# Designing a minibinder against a WG repeat-containing protein

The target was a WG repeat-containing protein from the Telluria group, possibly a single domain of it.

Target sequence: MKAFLLLAALAALPPATRAAAPCPAGGEDWSAACFTGQGEQRRVKPGYLDRLAWNAHGMATILVAQPRELLAVDRKGRVVVPDIRHTGDFDYPDAEGGIGRFQAADGRCGYFAAGRFAIVIPATYDACKAFRGGEAEACTGCTSQCTDADCHDTVLVGGSGVTLAPDGAVLLRQVLPR

Starting binder sequence: MVSEEAKKKLEEEAKKIGPEDPEKLSKKLVEIFEEFGLPLTKQQKNNIRIIAHQYPYSKDPEKVVEKVIKEYEKQ

A model of the two together, with the target as the first chain:
Amino acid sequence: MKAFLLLAALAALPPATRAAAPCPAGGEDWSAACFTGQGEQRRVKPGYLDRLAWNAHGMATILVAQPRELLAVDRKGRVVVPDIRHTGDFDYPDAEGGIGRFQAADGRCGYFAAGRFAIVIPATYDACKAFRGGEAEACTGCTSQCTDADCHDTVLVGGSGVTLAPDGAVLLRQVLPR
Amino acid sequence: MVSEEAKKKLEEEAKKIGPEDPEKLSKKLVEIFEEFGLPLTKQQKNNIRIIAHQYPYSKDPEKVVEKVIKEYEKQ
Repeated sequence: MKAFLLLAALAALPPATRAAAPCPAGGEDWSAACFTGQGEQRRVKPGYLDRLAWNAHGMATILVAQPRELLAVDRKGRVVVPDIRHTGDFDYPDAEGGIGRFQAADGRCGYFAAGRFAIVIPATYDACKAFRGGEAEACTGCTSQCTDADCHDTVLVGGSGVTLAPDGAVLLRQVLPR
Repeated sequence: MVSEEAKKKLEEEAKKIGPEDPEKLSKKLVEIFEEFGLPLTKQQKNNIRIIAHQYPYSKDPEKVVEKVIKEYEKQ
């Protein structure tokens, strides 16, 4: 009886298992479960705010999976800049002049100032190129087509094109070739 | 600020890992910064992770490392 109880006691101490945190601290993808609401009305659940890397302006970025999205939130966890472009050479975090591209829930695109994560040019365009040389090309009623196999460069096709200054002023308007 | 030795190690490990596992790449790049005594804030770790997710598109490990170093040294 004593030896059997000792063996049973040893067998009853398996390695502890821990449930994975639903909203991990840095270095891993966040999930939709970390937010309340939908689309532009999403808010980080209050209990996860202290896990974020807050910058000097009280803003933080989050990389979400399934579907992948980079977004910026304020101190109250409100999504301020959705779907930040982050895969290209001229995209956040290395965007020219700190002006990156983003996509709203309706699929239209605009531009934001990094750091403050303030929308500078509202998401009213159907296609947006990155700022280069102090100007950006955008268009409505148009599409963006890759000009090389890796899509490192694009051309805007169709519709009404604009050339934008960093503050959103329209420098040029033109009809784009189909 | 980032030594040539650290830069070569970052490039070597990025080449070894390849573009198909950005999360593994991100963790390895952070480990190398810590190994070389280069402190990282939460925001800098976050930026390294974002840049690691560019590697599948650029397929250029030296460019990825260049961006990581450039972003780190902006401080």

All structures and outcomes described here were computational predictions, and none was verified by experiment.

## Design 1: K70->E

The mutation K70->E, in helix 4 of the binder, was predicted to be severely damaging. K70 had formed a salt bridge with target D94, and the mutant could not be placed reliably on the target. Reversing the charge probably turned an attraction into a repulsion. The starting sequence remained the working design, the basis for further mutations.

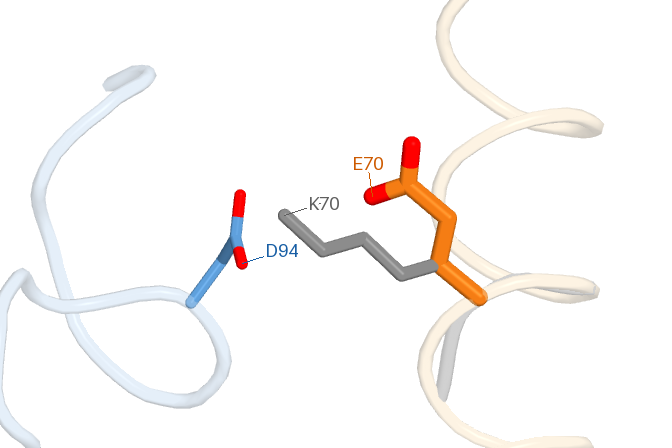
K70->E is overlaid on the earlier pose near target D94, with the old side chain in gray, the new one in orange and target residues in blue. The close-ups each come from a single predicted structure, whose polar contacts are dashed; the description keeps to bonds found in a majority of the models.

## Design 2: K67->L

Predicted binding was much weaker with K67->L, also in helix 4. The lysine had paired with D89 in a target loop, whereas the leucine variant had no dependable binding mode. Leucine offers a carboxylate neither charge nor hydrogen bonds, which may explain the loss. The mutation was discarded.

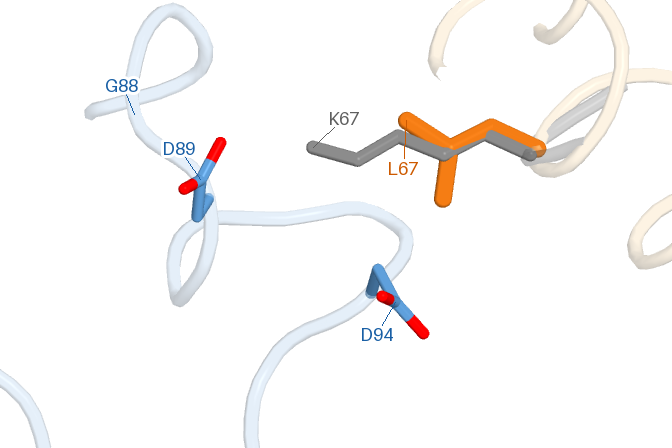
K67->L is overlaid on the earlier pose beside target G88, D89 and D94.

## Design 3: K67->Q

K67->Q was expected to reduce affinity sharply. Glutamine can donate hydrogen bonds, but being neutral it cannot reproduce the salt bridge to target D89, and the modelled complex became uncertain. Polarity alone seemed insufficient here, and K67 stayed.

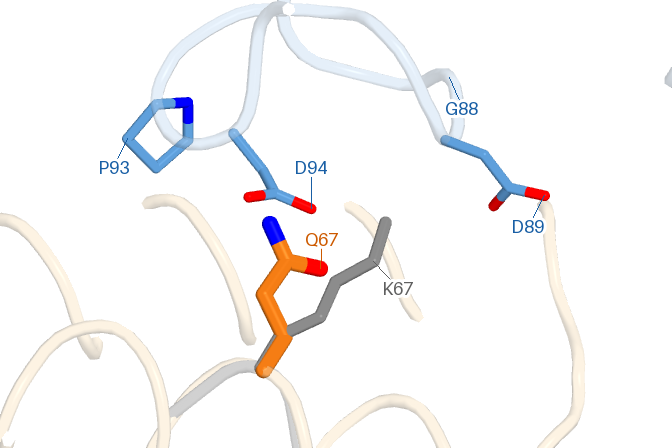
K67->Q is overlaid on the earlier pose near target D89, P93 and D94.

## Design 4: E23->Q

In binder helix 2, E23->Q was computed to be highly unfavorable. E23 lay close to target D29, another negative charge, so neutralizing it might have relieved a repulsion. Instead, no convincing arrangement of the two proteins emerged. The contacts did not explain this, and the working design kept E23.

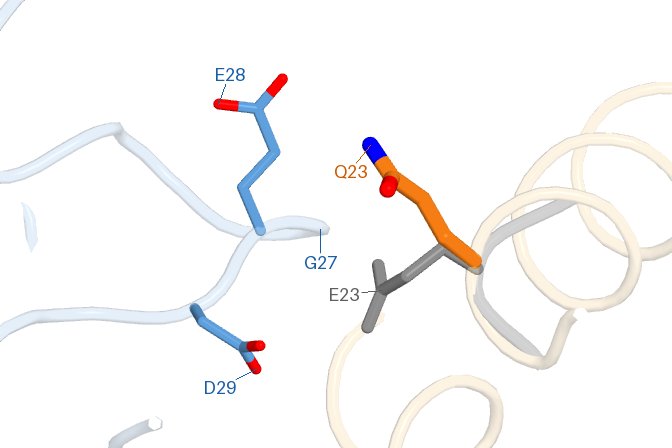
E23->Q is overlaid on the earlier pose next to target G27, E28 and D29.

## Design 5: E23->Y and H53->Q

Together, E23->Y in helix 2 and H53->Q in helix 3 were predicted to be very damaging. Besides removing the charge near target D29, they replaced a histidine that had rested against target L63 and R68 and hydrogen-bonded to R68. The new contacts could not be established. Losing the flat ring may have mattered, but the effect could not be separated from that of Y23. Neither mutation was kept.

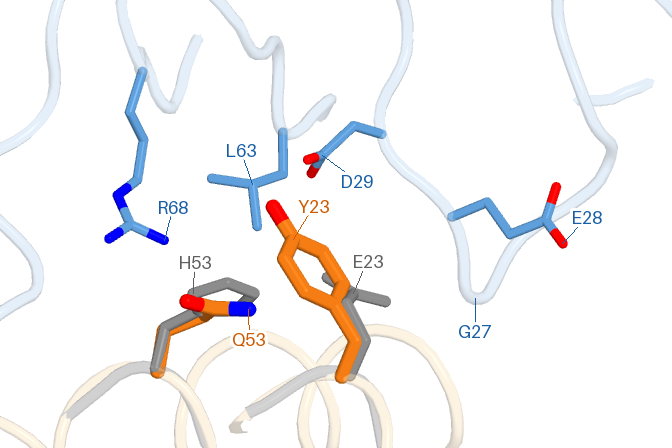
E23->Y and H53->Q are overlaid on the earlier pose with target D29, L63 and R68.

## Design 6: I51->L and K67->L

Combining I51->L in helix 3 with K67->L in helix 4 made predicted binding far weaker. I51 had leaned on target P93 and K67 had paired with D89, but the double mutant had no well-defined position. Since K67->L alone had caused a large predicted loss, this said little about leucine at 51. Both mutations were dropped.

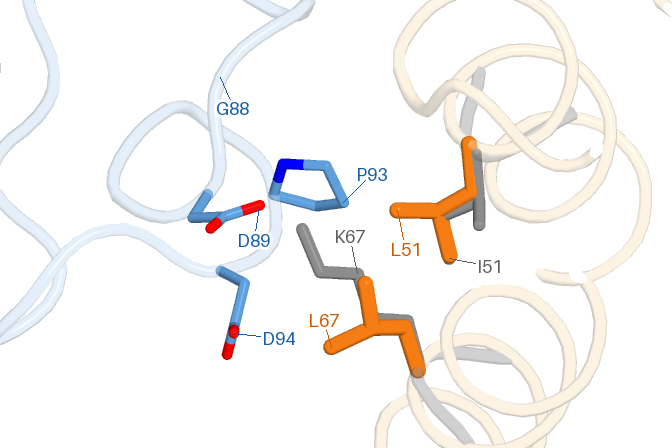
I51->L and K67->L are overlaid on the earlier pose near target D89, P93 and D94.

## Design 7: K27->E

K27->E, in binder helix 2, was expected to reduce affinity greatly. K27 had made no persistent contact with the target, so no lost interaction accounted for the uncertain complex that resulted. Added negative charge may have been unwelcome near the target's acidic E28 and D29, or may have disturbed the binder itself. K27 was retained.

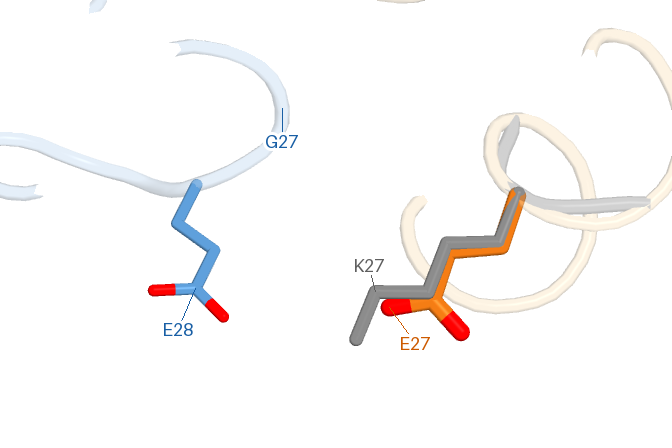
K27->E is overlaid on the earlier pose with target G27 and E28.

## Design 8: E23->I

The helix 2 mutation E23->I was computed to be strongly unfavorable. Like glutamine, isoleucine removed the negative charge beside target D29 yet gave no trustworthy pose. With both polar and hydrophobic replacements faring poorly, the glutamate perhaps served a purpose that its target contacts did not reveal. The working design was unchanged.

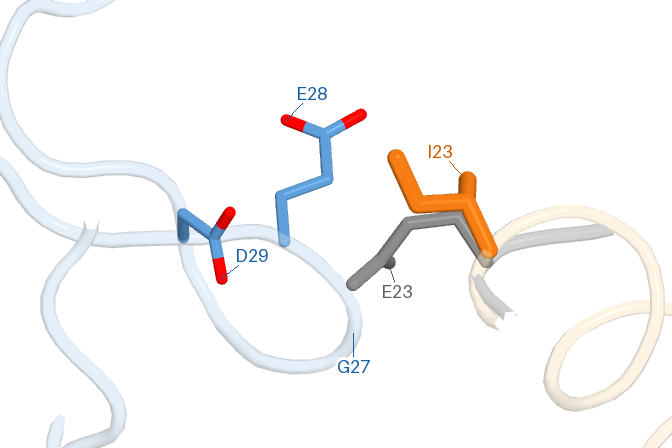
E23->I is overlaid on the earlier pose beside target G27, E28 and D29.

## Design 9: K67->R

Predicted binding was weaker with K67->R, although the drop was smaller than with leucine or glutamine. Arginine preserved the positive charge that had paired with target D89, but the binder's placement was still doubtful. This suggested that charge helped and that lysine's slimmer, flexible tip also mattered. Lysine stayed at this helix 4 position.

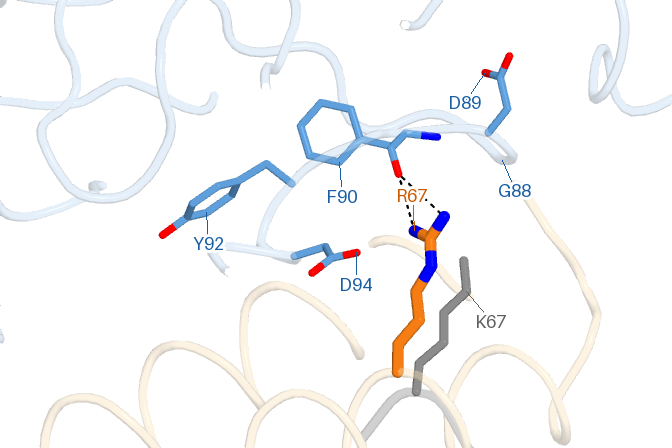
K67->R is shown with target G88, D89, F90, Y92 and D94.

## Design 10: I50->G

I50->G, in helix 3, was predicted to be highly damaging. The isoleucine had nestled against target L70 and H86, and without it the binder found no clear docking position. Glycine probably left a hydrophobic gap and may also have loosened the helix through its flexible backbone. The mutation was set aside.

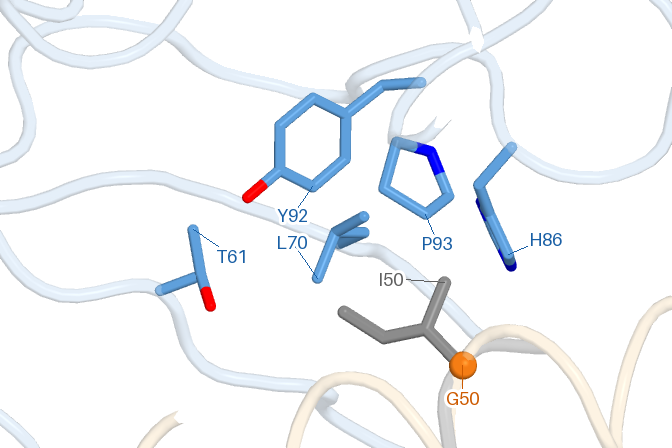
I50->G is overlaid on the earlier pose among target T61, L70, H86, Y92 and P93.

## Design 11: K27->R and Y57->W

The pair K27->R in helix 2 and Y57->W in helix 3 was expected to reduce affinity substantially. K27 had lacked a lasting target contact, while Y57 had lain against target T87. The mutant's interface was unresolved. Tryptophan may have been too bulky there, but neither mutation was tested alone, and neither was adopted.

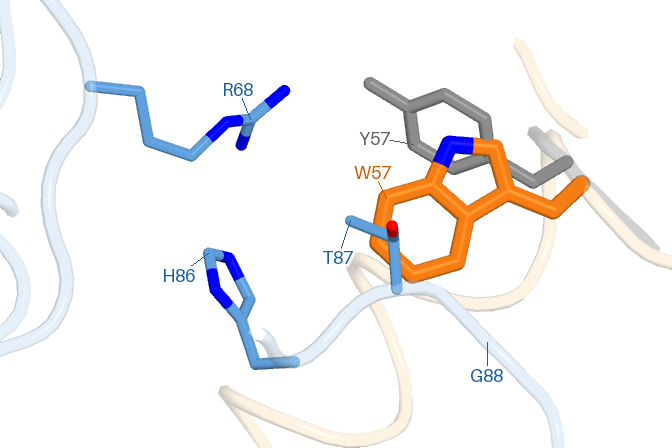
Y57->W is overlaid on the earlier pose near target R68, H86, T87 and G88.

## Design 12: I50->V and Q54->F

I50->V with Q54->F, both in helix 3, was computed to be unfavorable. Valine shortened the side chain that had touched target L70 and H86. Phenylalanine replaced a glutamine that had contacted T87 and hydrogen-bonded to the H86 backbone, a bond its nonpolar ring cannot make. Either change could have been responsible, and the predicted pose was too uncertain to decide. The working design stood.

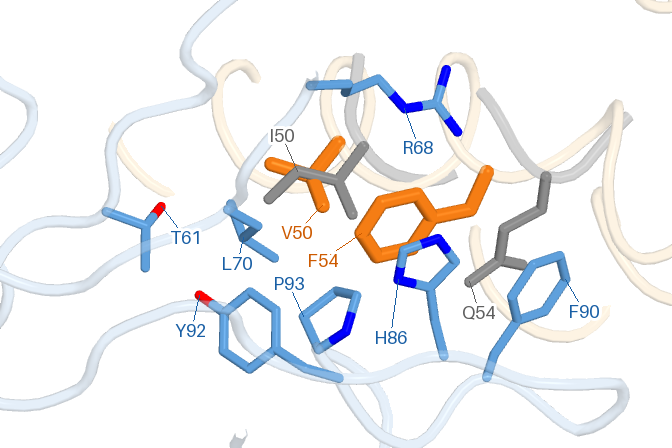
I50->V and Q54->F are shown with target L70, H86, F90, Y92 and P93.

## Design 13: Q43->K and R49->K

With Q43->K and R49->K in helix 3, predicted binding was much weaker. Q43 had only grazed target A53 and Y92. R49 had lain along the target's G27 to D29 loop, hydrogen-bonding to the G27 and E28 backbone and forming a salt bridge with D29. No reliable complex was obtained. Lysine lacks arginine's broad array of hydrogen-bond donors, a plausible cause, though K43 may have contributed. Both mutations were discarded.

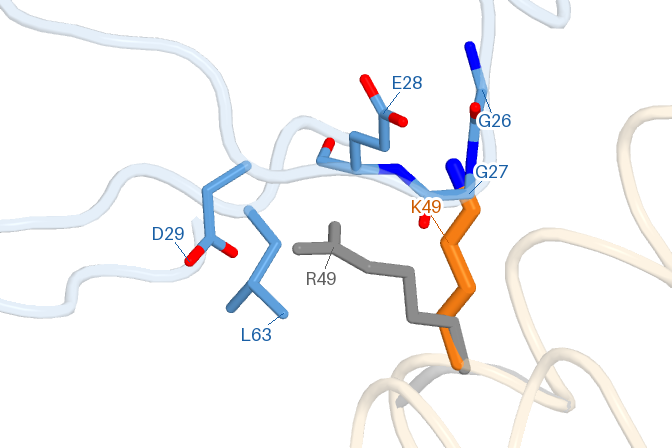
R49->K is overlaid on the earlier pose with target G27, E28, D29 and L63.

## Design 14: N46->H and I50->V

N46->H and I50->V, both in helix 3, were together predicted to be severely damaging. N46 had hydrogen-bonded to T61 on a target strand, and I50 had contacted L70 and H86. Where the new side chains sat was unclear. A rigid ring at 46 or reduced bulk at 50 could each have spoiled the fit, so the cause remained open. The starting sequence was still the working design.

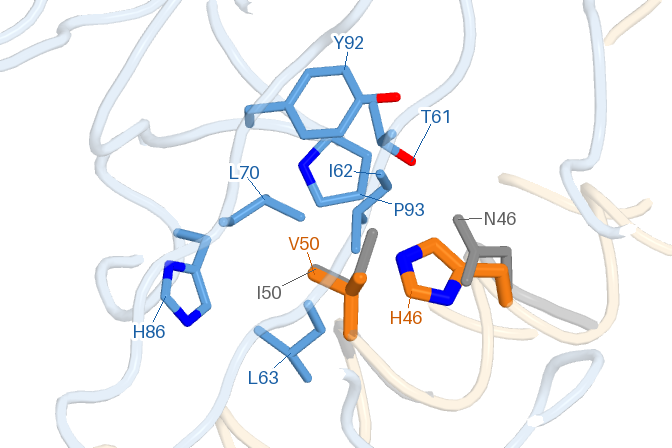
N46->H and I50->V are overlaid on the earlier pose near target T61, L63, L70 and H86.

## Design 15: N46->Q

N46->Q, in helix 3, was expected to enhance affinity greatly. Glutamine kept the hydrogen bond to target T61 and also bonded to that residue's backbone. Its extra methylene apparently let the same amide group reach the strand more effectively. Binder H53 lost its packing against target R68, but any cost was outweighed. This became the working design.

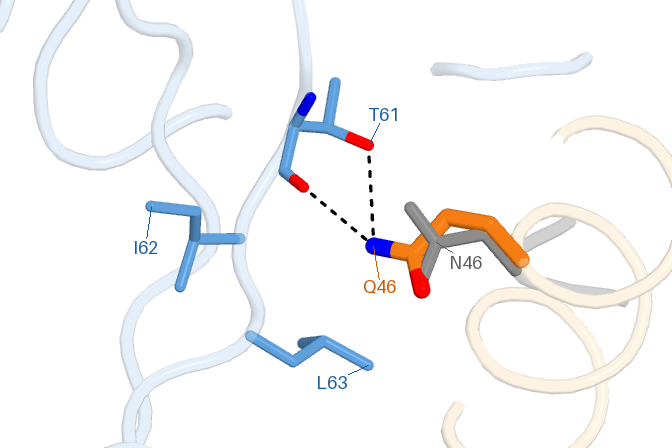
N46->Q is shown beside target T61, I62 and L63.

## Design 16: Q54->R and E73->K

Adding Q54->R in helix 3 and E73->K in helix 4 was predicted to be advantageous. In the working design, Q54 had hydrogen-bonded to the backbone of target Y92. R54 bonded to the backbones of H86, G88, D91 and Y92 and rested on T87, consistent with arginine's ability to engage carbonyls around a loop. Position 73 made no stable target contact before or after.

Elsewhere, binder Y57 gained a backbone hydrogen bond with target H152, and binder K74 bonded to the P93 backbone, while binder E71 lost contact with P93. The benefit could not be assigned to either mutation, since K73 also made the binder more positive opposite an acidic surface. Both entered the working design.

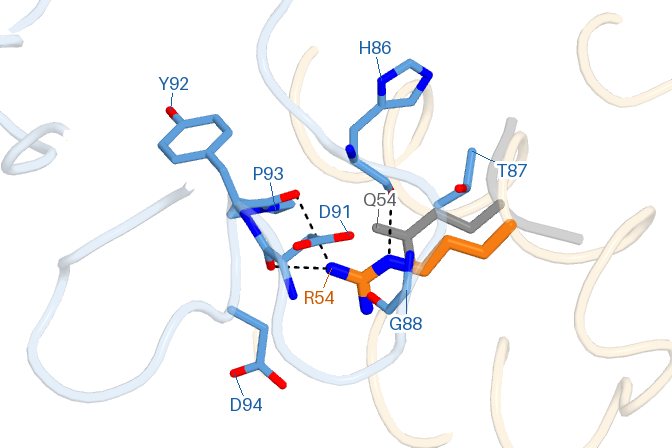
Q54->R is shown with target H86, T87, G88, D91 and Y92.

## Design 17: R54->Y

Predicted binding was stronger with R54->Y. The tyrosine gave up arginine's backbone hydrogen bonds, instead lying across target T87, G88 and D89 and hydrogen-bonding to D89. Binder Q43 also gained packing against target W54, as did binder K67 against D89. A ring with a polar tip seemed to suit this loop. The earlier phenylalanine lacked that hydroxyl, but it had come with I50->V in a different background, so it was not a clean comparison. Y54 was kept.

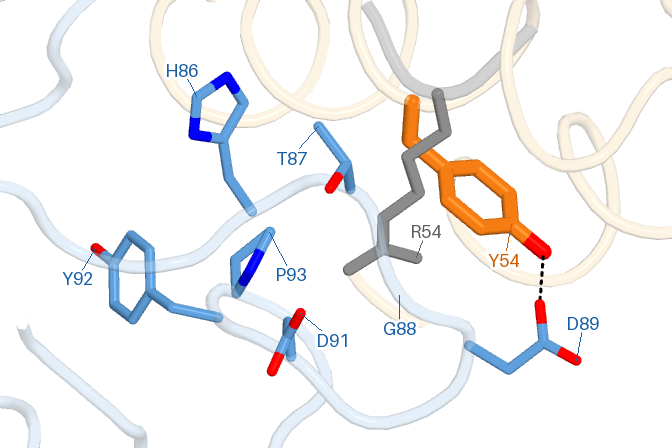
R54->Y is shown with target T87, G88, D89 and Y92.

## The final design and what the target wants

Design 17 was the best overall, carrying N46->Q, Q54->Y and E73->K. It had a confidently modelled interface, and its predicted binding was far stronger than that of the starting sequence.

Final binder sequence: MVSEEAKKKLEEEAKKIGPEDPEKLSKKLVEIFEEFGLPLTKQQKQNIRIIAHYYPYSKDPEKVVEKVIKEYKKQ

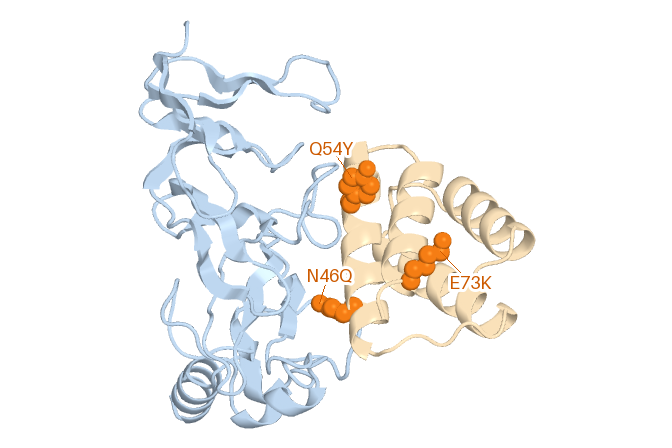
The final complex is shown with the target in pale blue, the binder in pale orange and the side chains that differ from the start as orange spheres.

The predictions favored an interface built on binder helix 3. They preferred glutamine at 46 to reach target T61 and its backbone, and tyrosine at 54 to cover the T87 to D89 loop. Position 50 appeared to need a substantial hydrophobic side chain, with isoleucine finally contacting target L63, L70, H86, Y92 and P93. R49 held the target's G27 to D29 loop, while I51, H53 and Y57 met P93, L63 and T87, although these were only mutated alongside other positions.

In helix 4, the predictions favored lysines facing the target's aspartates. K63 paired with D89, K70 paired with D94, and K67 ended up engaging both. They argued against replacing K67, even with arginine, against glutamate at 27 or 70, and against glycine at 50. They also favored leaving E23 in place, despite its apparent repulsion with target D29.